Scientist: The target is a STAS domain-containing protein from Marinicauda: MGNKDFSYSGRVLPPGDILYLGLKGRMSPATTRRSVPRVREALVSRGLRALVLDYSRVNFLHNEVQFDHVTGRLAHLLPRNLVTAVVYSSASKPHAIMLTRALQASGLLVGAFANRRDAITWTRRVLTLRDTTDIALARSA

The starting binder is a nanobody: EVQLVESGGGLVQAGGSLRLSCVASGILIEDNLVAWYRQPPGNERDWVATIDGTIILYADSVKGRFTVSRDNAKNTLYLQMNSLEPEDTATYYCWDFDSDIWGQGTLVTVSS

In silico complex, binder last:
């Protein structure tokens, strides 16, 4: 029996270095367990530099210890230079903030946003700044 | 019904070693995310290590001293603990992520 209450859409946003994950519905622990390695593989194998996790339409079925474990797994598995934006609704905000804090504590650059447009705009600005810095450093060498 | 049973705890001197076992039923360890947690006396439960397929992760405090392995034929997860320190004293629990089922725990006491 399929999970009719849960769906997702994943796409790479222009100009081609941001993975957007739009998640919707009741998200179970088992679904999260299976999805984390797949997200990491997509980021690494395609050399993607940013992740937008859109939880604005998600109802998490995780209890506190389960979700705490998820935040730790992501903190260990996500690429160290990844830029991450987390989008929340009022319902998903506690989980989104918990994740944001855990990833920030692990040294990742992470922002939390109440809407998708702000998250994507911020992500693009951060990547542009990094590109400008990288060009300046290469010229000074 | 998922059941997890830990064993192998005991009293050991600092610098010593112990091997903990977690026998599972109702799930196959090889198909699930299973983790070791520990609860030091009077403290909150701390994550120790996780196995999920071929991915094994360790808490920084145990990295290099503890090793997770499994025996799929016995449906058993192991935690090999070397170079034990008094700070490793805790009740050790095996945990299944999907079901949120814990074992009853096994006590490890490391004397200085």
């Amino acid at each position: 029996m399929g999970n009719k209450d849960f769906s997702y859409s994943g796409r790479v946003l222009p100009p081609g270095d941001i993975l957007y994950l739009g998640l919707k519905g009741r998200m179970s622990p088992a679904t999260t367990r299976r999805s984390v390695p797949r997200v990491r593989e997509a980021l690494v194998s395609r050399g993607l530099r940013a992740l937008v996790l859109d939880y604005s339409r998600v109802n998490f079925l995780h209890n506190e210890v389960q979700f705490d474990h998820v935040t730790g797994r992501l903190a260990h598995l996500l690429p160290r230079n990844l830029v991450t934006a987390v989008v929340y609704s009022s319902a998903s905000k506690p989980h989104a903030i918990m994740l944001t804090r855990a990833l920030q504590a692990s040294g990742l650059l992470v922002g939390a946003f109440a809407n998708r447009r702000d998250a994507i705009t911020w992500t693009r600005r951060v990547l542009t700044l990094r590109d400008t810095t990288d060009i300046a450093l290469a010229r000074s060498a | 019904e998922v059941q997890l049973v830990e064993s192998g705890g005991g009293l050991v001197q600092a610098g010593g070693s112990l091997r903990l076992s977690c026998v599972a039923s109702g799930i196959l360890i090889e198909d699930n995310l299973v983790a070791w947690y520990r609860q030091p006396p009077g403290n909150e439960r701390d994550w120790v290590a996780t196995i999920d397929g071929t991915i094994i992760l360790y808490a920084d405090s145990v990295k290099g001293r503890f090793t997770v392995s499994r025996d799929n034929a016995k449906n058993t997860l192991y935690l090999q603990m070397n170079s034990l320190e008094p700070e490793d004293t805790a009740t050790y629990y095996c945990w299944d992520f999907d079901s949120d089922i814990w074992g009853q725990g096994t006590l490890v006491t490391v004397s200085s």

Where do they meet?

Colleague: On a mostly helical, positively charged patch of the target: Pro29, Ala30, Arg33 and Arg34 on one stretch, Val65, Gln66, His69, Val70, Arg73 and His76 on another, and Asn63 in a loop. Numbering is sequential along each chain, not an antibody scheme. All structures and binding effects here are model predictions, and experiments might show otherwise.

Scientist: Call the best nanobody so far the template. What does p.Leu33Tyr do to it?

Colleague: Computed binding goes up, so this mutant becomes the template. In CDR1, Leu33 rests against the target's Arg33, His69 and Arg73. Tyrosine keeps all three and adds a hydrogen bond to His69. The binder's Thr50 gives up its own bond to that histidine and Trp47 leaves target His76, but a ring that both packs and hydrogen-bonds apparently more than compensates.

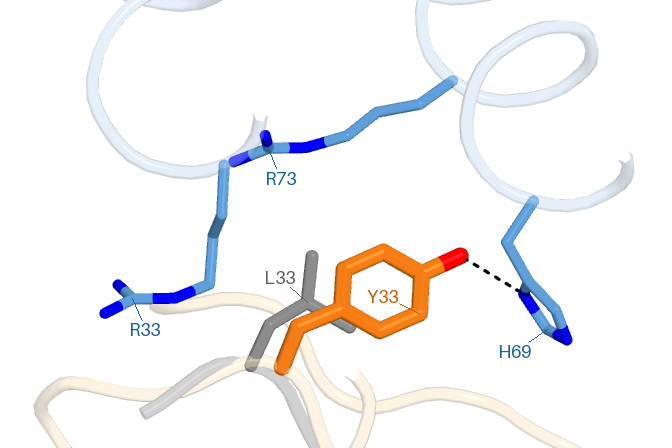
The p.Leu33Tyr mutation beside target Arg33, His69 and Arg73, with the old side chain gray, the new one orange and target residues blue. Dashes in these pictures mark polar contacts in a single prediction; some don't hold up in repeat predictions, and the text doesn't count them.

Scientist: How about p.Tyr33Trp + p.Leu57Phe + p.Phe97Leu + p.Asp98Glu?

Colleague: Computed binding goes down sharply, and no reliable pose emerges. The mutant replaces Tyr33 along with two CDR3 contacts: Phe97, spread across both target helices, and Asp98, paired with target Arg33. Tryptophan may be too bulky for the tyrosine's place, but four mutations share the blame.

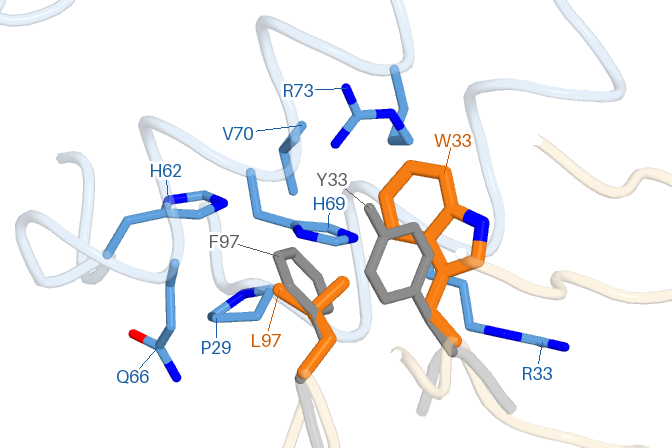
The p.Phe97Leu and p.Tyr33Trp mutations near target Pro29, Arg33, Gln66, His69, Val70 and Arg73.

Scientist: And p.Glu30Asp + p.Tyr33Leu + p.Val34Phe + p.Ile55Leu?

Colleague: Down goes computed binding, by a wide margin. Of Tyr33's three target partners, Leu33 holds only Arg33. The binder's Thr50 returns to His69 and Leu55 leans on His76, while positions 30 and 34 touch nothing consistently before or after. Losing the tyrosine is the visible damage, though the others could matter indirectly.

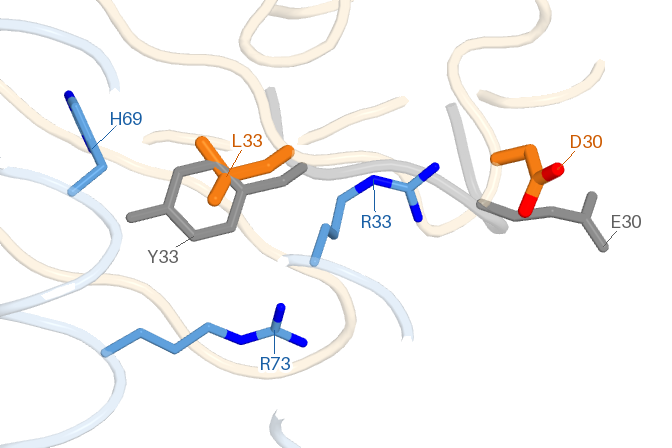
The p.Tyr33Leu and p.Glu30Asp mutations, with target Arg33, His69 and Arg73.

Scientist: What happens with p.Leu28Ile + p.Asn32Asp + p.Tyr33Leu + p.Ile55Arg?

Colleague: Computed binding goes far down, with no trustworthy placement of the nanobody. In the template, Asn32 hydrogen-bonds to target Arg33 and Tyr33 to His69; both are replaced. Arg55 also brings positive charge toward an already positive surface, plausibly an added cost.

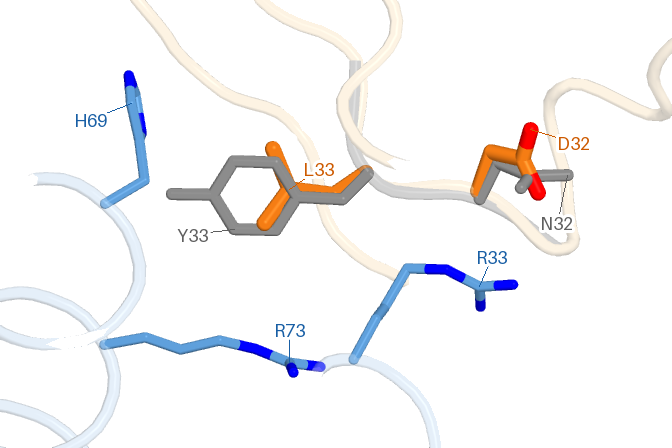
The p.Tyr33Leu and p.Asn32Asp mutations laid onto the template's pose, by target Arg33, His69 and Arg73.

Scientist: What about p.Leu57Phe + p.Phe97Leu + p.Asp98Glu + p.Asp100Asn?

Colleague: This time computed binding goes up, and all four enter the template. In CDR2, Phe57 packs against target His76, which leucine only grazed. Leu97 lets go of the target's Pro29 and His69 but keeps Arg33, Val70 and Gln66, including a backbone hydrogen bond to the last. Glu98 preserves the salt bridge to Arg33, and Asn100 the hydrogen bond to target Asn63. Elsewhere, the binder's Asp52 gains a bridge to Arg33, and Trp47 meets His69.

No single mutation can claim the gain. Three also appeared with Trp33, which casts suspicion on that tryptophan, although that mutant lacked Asn100 too.

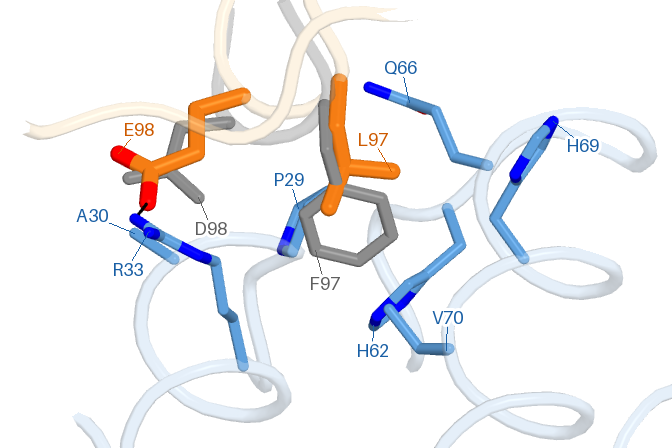
The p.Phe97Leu and p.Asp98Glu mutations near target Pro29, Ala30, Arg33, Gln66, His69 and Val70.

Scientist: How does p.Asp31Ile + p.Leu97Ile + p.Glu98Val + p.Asn100Trp fare?

Colleague: Computed binding goes down heavily, and the pose becomes uncertain. Valine cannot make Glu98's salt bridge to target Arg33, and tryptophan is far larger than the asparagine that meets Asn63. Asp31 bonds to Arg33 through backbone, but its charge may help too. Swapping polar groups for greasy ones probably suits this site poorly.

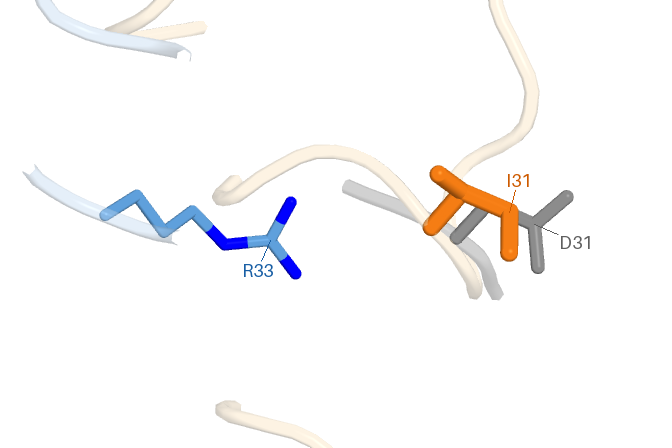
The p.Asp31Ile mutation laid onto the template's pose, beside target Arg33.

Scientist: And p.Ile55Asp alone?

Colleague: Computed binding stays about level, so the template keeps Ile55. That CDR2 isoleucine has no lasting target contact, whereas aspartate packs against target Arg73 and forms a salt bridge. Perhaps the cost of pulling two charges out of water cancels the attraction.

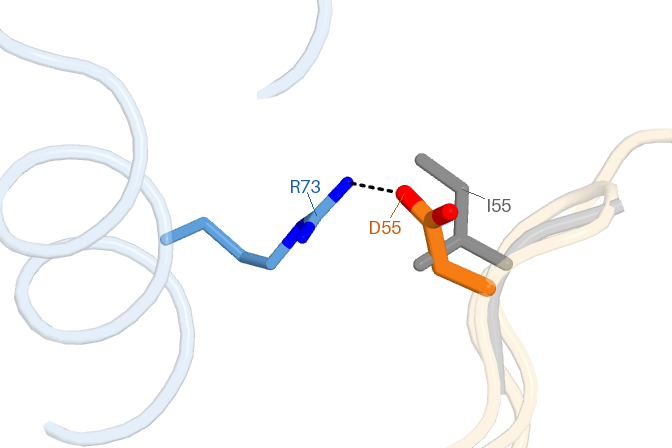
The p.Ile55Asp mutation next to target Arg73.

Scientist: What does p.Glu30Asp + p.Ile55Asp give?

Colleague: A large drop in computed binding, and no dependable pose. Since Asp55 alone is neutral, adding Asp30 makes the difference. Glu30 has no steady hold on the target, so contacts don't explain it; the shorter side chain might alter CDR1's shape.

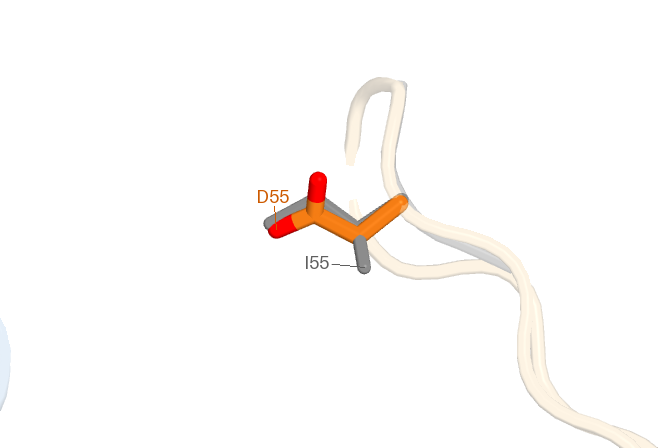
The p.Ile55Asp mutation laid onto the template's pose, with no target residue close enough to draw.

Scientist: And p.Asp52Ser + p.Asn100Tyr?

Colleague: Computed binding goes down steeply, again without a settled pose. Asp52 in CDR2 bridges both Arg33 and Arg73 of the target, which neutral serine cannot do. Tyrosine meanwhile puts a large ring where Asn100 fits against target Asn63 and Gln66. Either could be responsible.

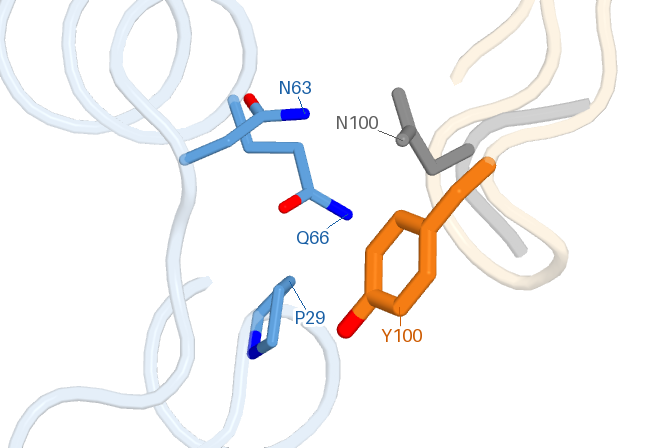
The p.Asn100Tyr mutation laid onto the template's pose, near target Pro29, Asn63 and Gln66.

Scientist: How about p.Val34Leu + p.Ile55Asp?

Colleague: Computed binding goes up, making this the template. Asp55 again pairs with target Arg73, while the binder's Trp47 comes off His69. Because Asp55 alone changes little, Leu34 tips the balance, by itself or together with it. Neither valine nor leucine there steadily touches the target, so I infer an indirect effect, perhaps better support for neighboring Tyr33.

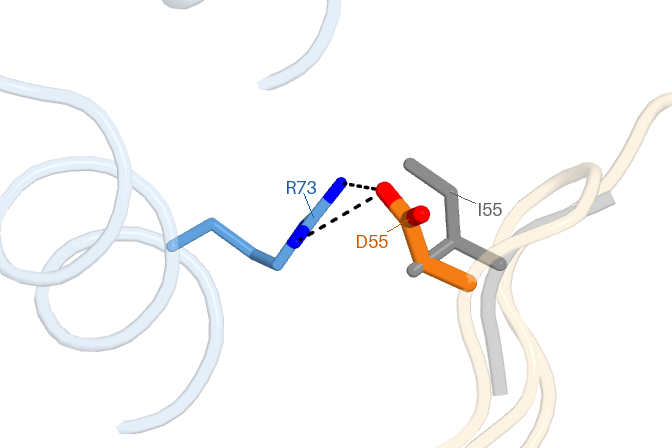
The p.Ile55Asp mutation with target Arg73.

Scientist: What comes of p.Asn32Asp + p.Tyr33Leu + p.Asp55Leu + p.Asn100Asp?

Colleague: Computed binding goes down a long way. Target Arg73 loses the binder's residues 33, 55 and 57 as partners, and the tyrosine's hydrogen bond to His69 disappears. Leu55 settles on target His76 and Leu77 instead, while Asp32 and Asp100 keep their predecessors' contacts. The new packing, including Thr50 on His69 and Leu97 on Pro29, seems a poor exchange.

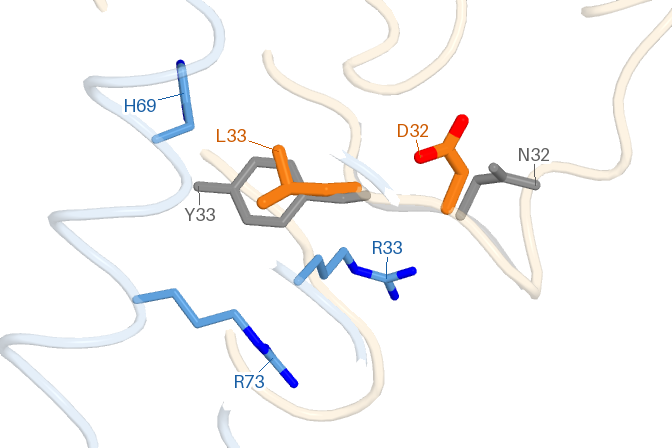
The p.Tyr33Leu and p.Asn32Asp mutations near target Arg33, His69 and Arg73.

Scientist: And p.Thr50Ala + p.Asp52Gln + p.Glu98Asp + p.Asn100Gln?

Colleague: Here computed binding goes down strongly, leaving no credible pose. Gln52 lacks the charge for Asp52's two salt bridges. Glu98 now reaches both Arg33 and Arg34 of the target, and shorter aspartate may not. The mutations at 50 and 100 could also contribute.

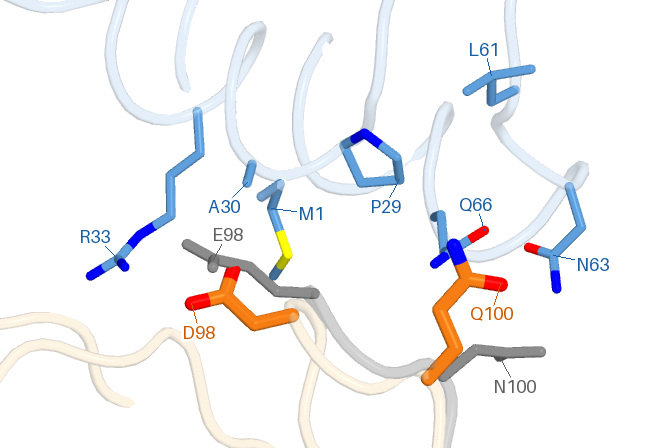
The p.Glu98Asp and p.Asn100Gln mutations laid onto the template's pose, near target Ala30, Arg33, Asn63 and Gln66.

Scientist: What about p.Asp31Glu + p.Tyr33Phe + p.Asp55Asn + p.Phe57Tyr?

Colleague: Computed binding goes down greatly, and the nanobody lands elsewhere on the target. Glu31 meets Arg116 and Arg117, Phe33 lies on Leu13, Pro14 and Ile120, Asn55 bonds to Thr121, and Tyr57 rests on Pro15 and Arg124. Each swap looks mild, but together they remove Tyr33's hydroxyl and Asp55's charge, which may help hold the original pose.

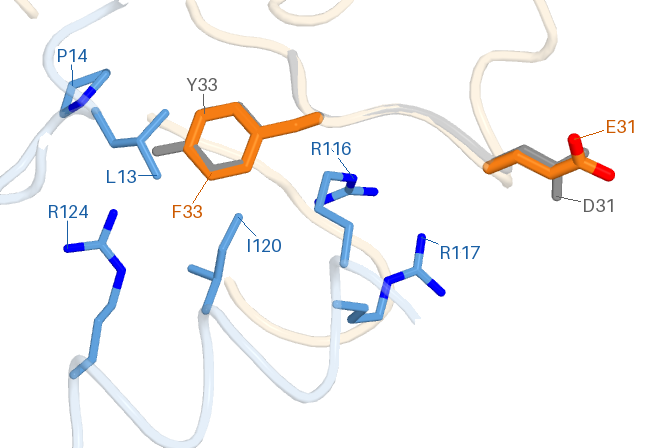
The p.Tyr33Phe and p.Asp31Glu mutations, with the old binder laid onto the new pose, near target Leu13, Pro14, Arg116, Arg117 and Ile120.

Scientist: And p.Asp55Ser?

Colleague: That one mutation sends computed binding far down. Serine only brushes target Arg73, and the salt bridge is gone. Yet isoleucine does about as well as aspartate when position 34 is valine, so the bridge may count mainly alongside Leu34, or serine may carry a cost of its own.

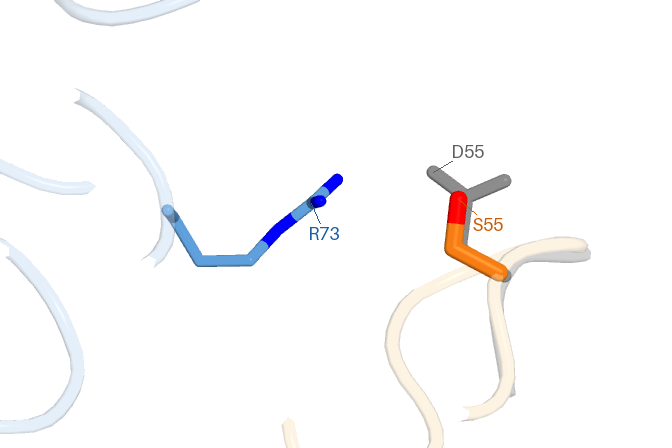
The p.Asp55Ser mutation beside target Arg73.

Scientist: What does p.Thr50Ile do?

Colleague: Computed binding goes down markedly. Thr50 in CDR2 scarcely reaches target His69, while isoleucine packs against it, so more contact is no guarantee of improvement. Possibly the larger, nonpolar side chain crowds a histidine that Tyr33 already engages.

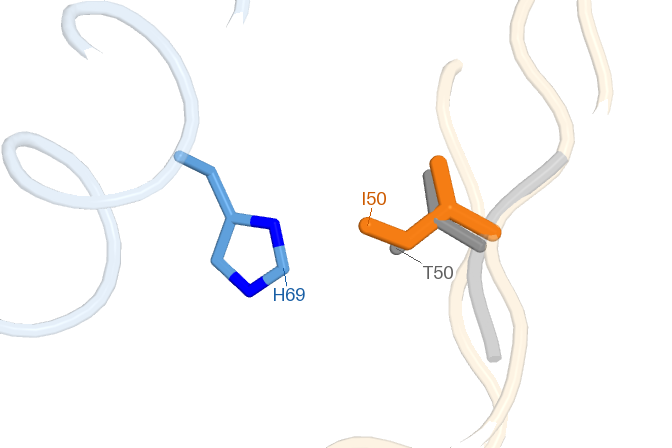
The p.Thr50Ile mutation beside target His69.

Scientist: And p.Tyr33Leu + p.Asn100Asp?

Colleague: Computed binding goes well down, a large loss. Leu33 loses the hydrogen bond to target His69 and the packing on Arg73, against which Asp55 also stops packing. Asp100 keeps target Asn63 but slips off Gln66. The binder's Thr50 bonds to His69 again and Leu97 reaches Pro29, apparently without making up for it. This fits the earlier preference for tyrosine, though Asp100 may share the blame.

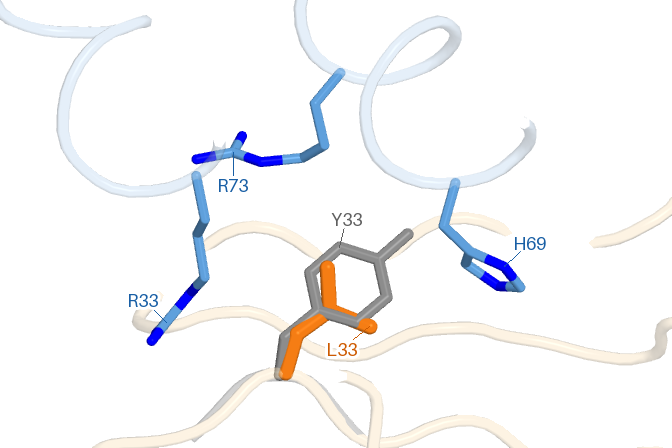
The p.Tyr33Leu mutation with target Arg33, His69 and Arg73.

Scientist: Which design comes out best overall?

Colleague: The template carrying p.Leu33Tyr + p.Val34Leu + p.Ile55Asp + p.Leu57Phe + p.Phe97Leu + p.Asp98Glu + p.Asp100Asn. Its computed binding is far above the starting nanobody's, and its interface is confidently predicted.

Its sequence is: EVQLVESGGGLVQAGGSLRLSCVASGILIEDNYLAWYRQPPGNERDWVATIDGTDIFYADSVKGRFTVSRDNAKNTLYLQMNSLEPEDTATYYCWDLESNIWGQGTLVTVSS

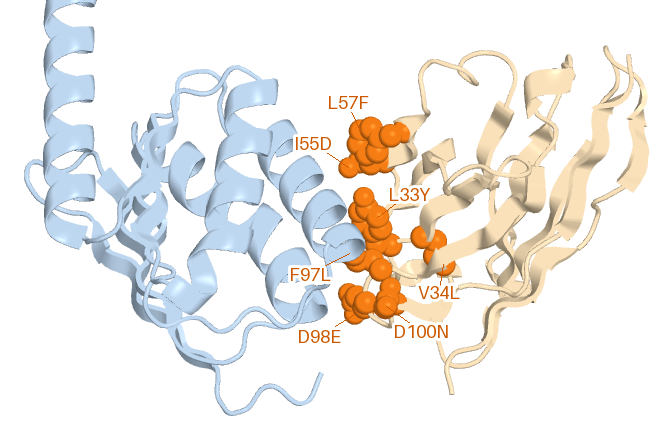
The final complex, with the target pale blue, the binder pale orange and side chains that differ from the start as orange spheres.

Scientist: So what does this target want from a binder?

Colleague: The predictions favor acidic side chains facing its arginines: Asp52 between Arg33 and Arg73, Asp55 at Arg73, and Glu98 at Arg33 and Arg34. They favor tyrosine at binder position 33, packing and hydrogen-bonding at target His69, which the framework's Tyr37 also engages. Around these, Phe57 covers target Arg73 and His76, Trp95 and Leu97 pack along the helix bearing Gln66, and compact, polar Asn100 meets Asn63. Several of these are supported only in combination.

Away from direct contact, the predictions favor keeping Glu30 and Leu34. They count against isoleucine at 50, serine at 55, and combinations that replace Tyr33, neutralize Asp52 or put a large ring at 100.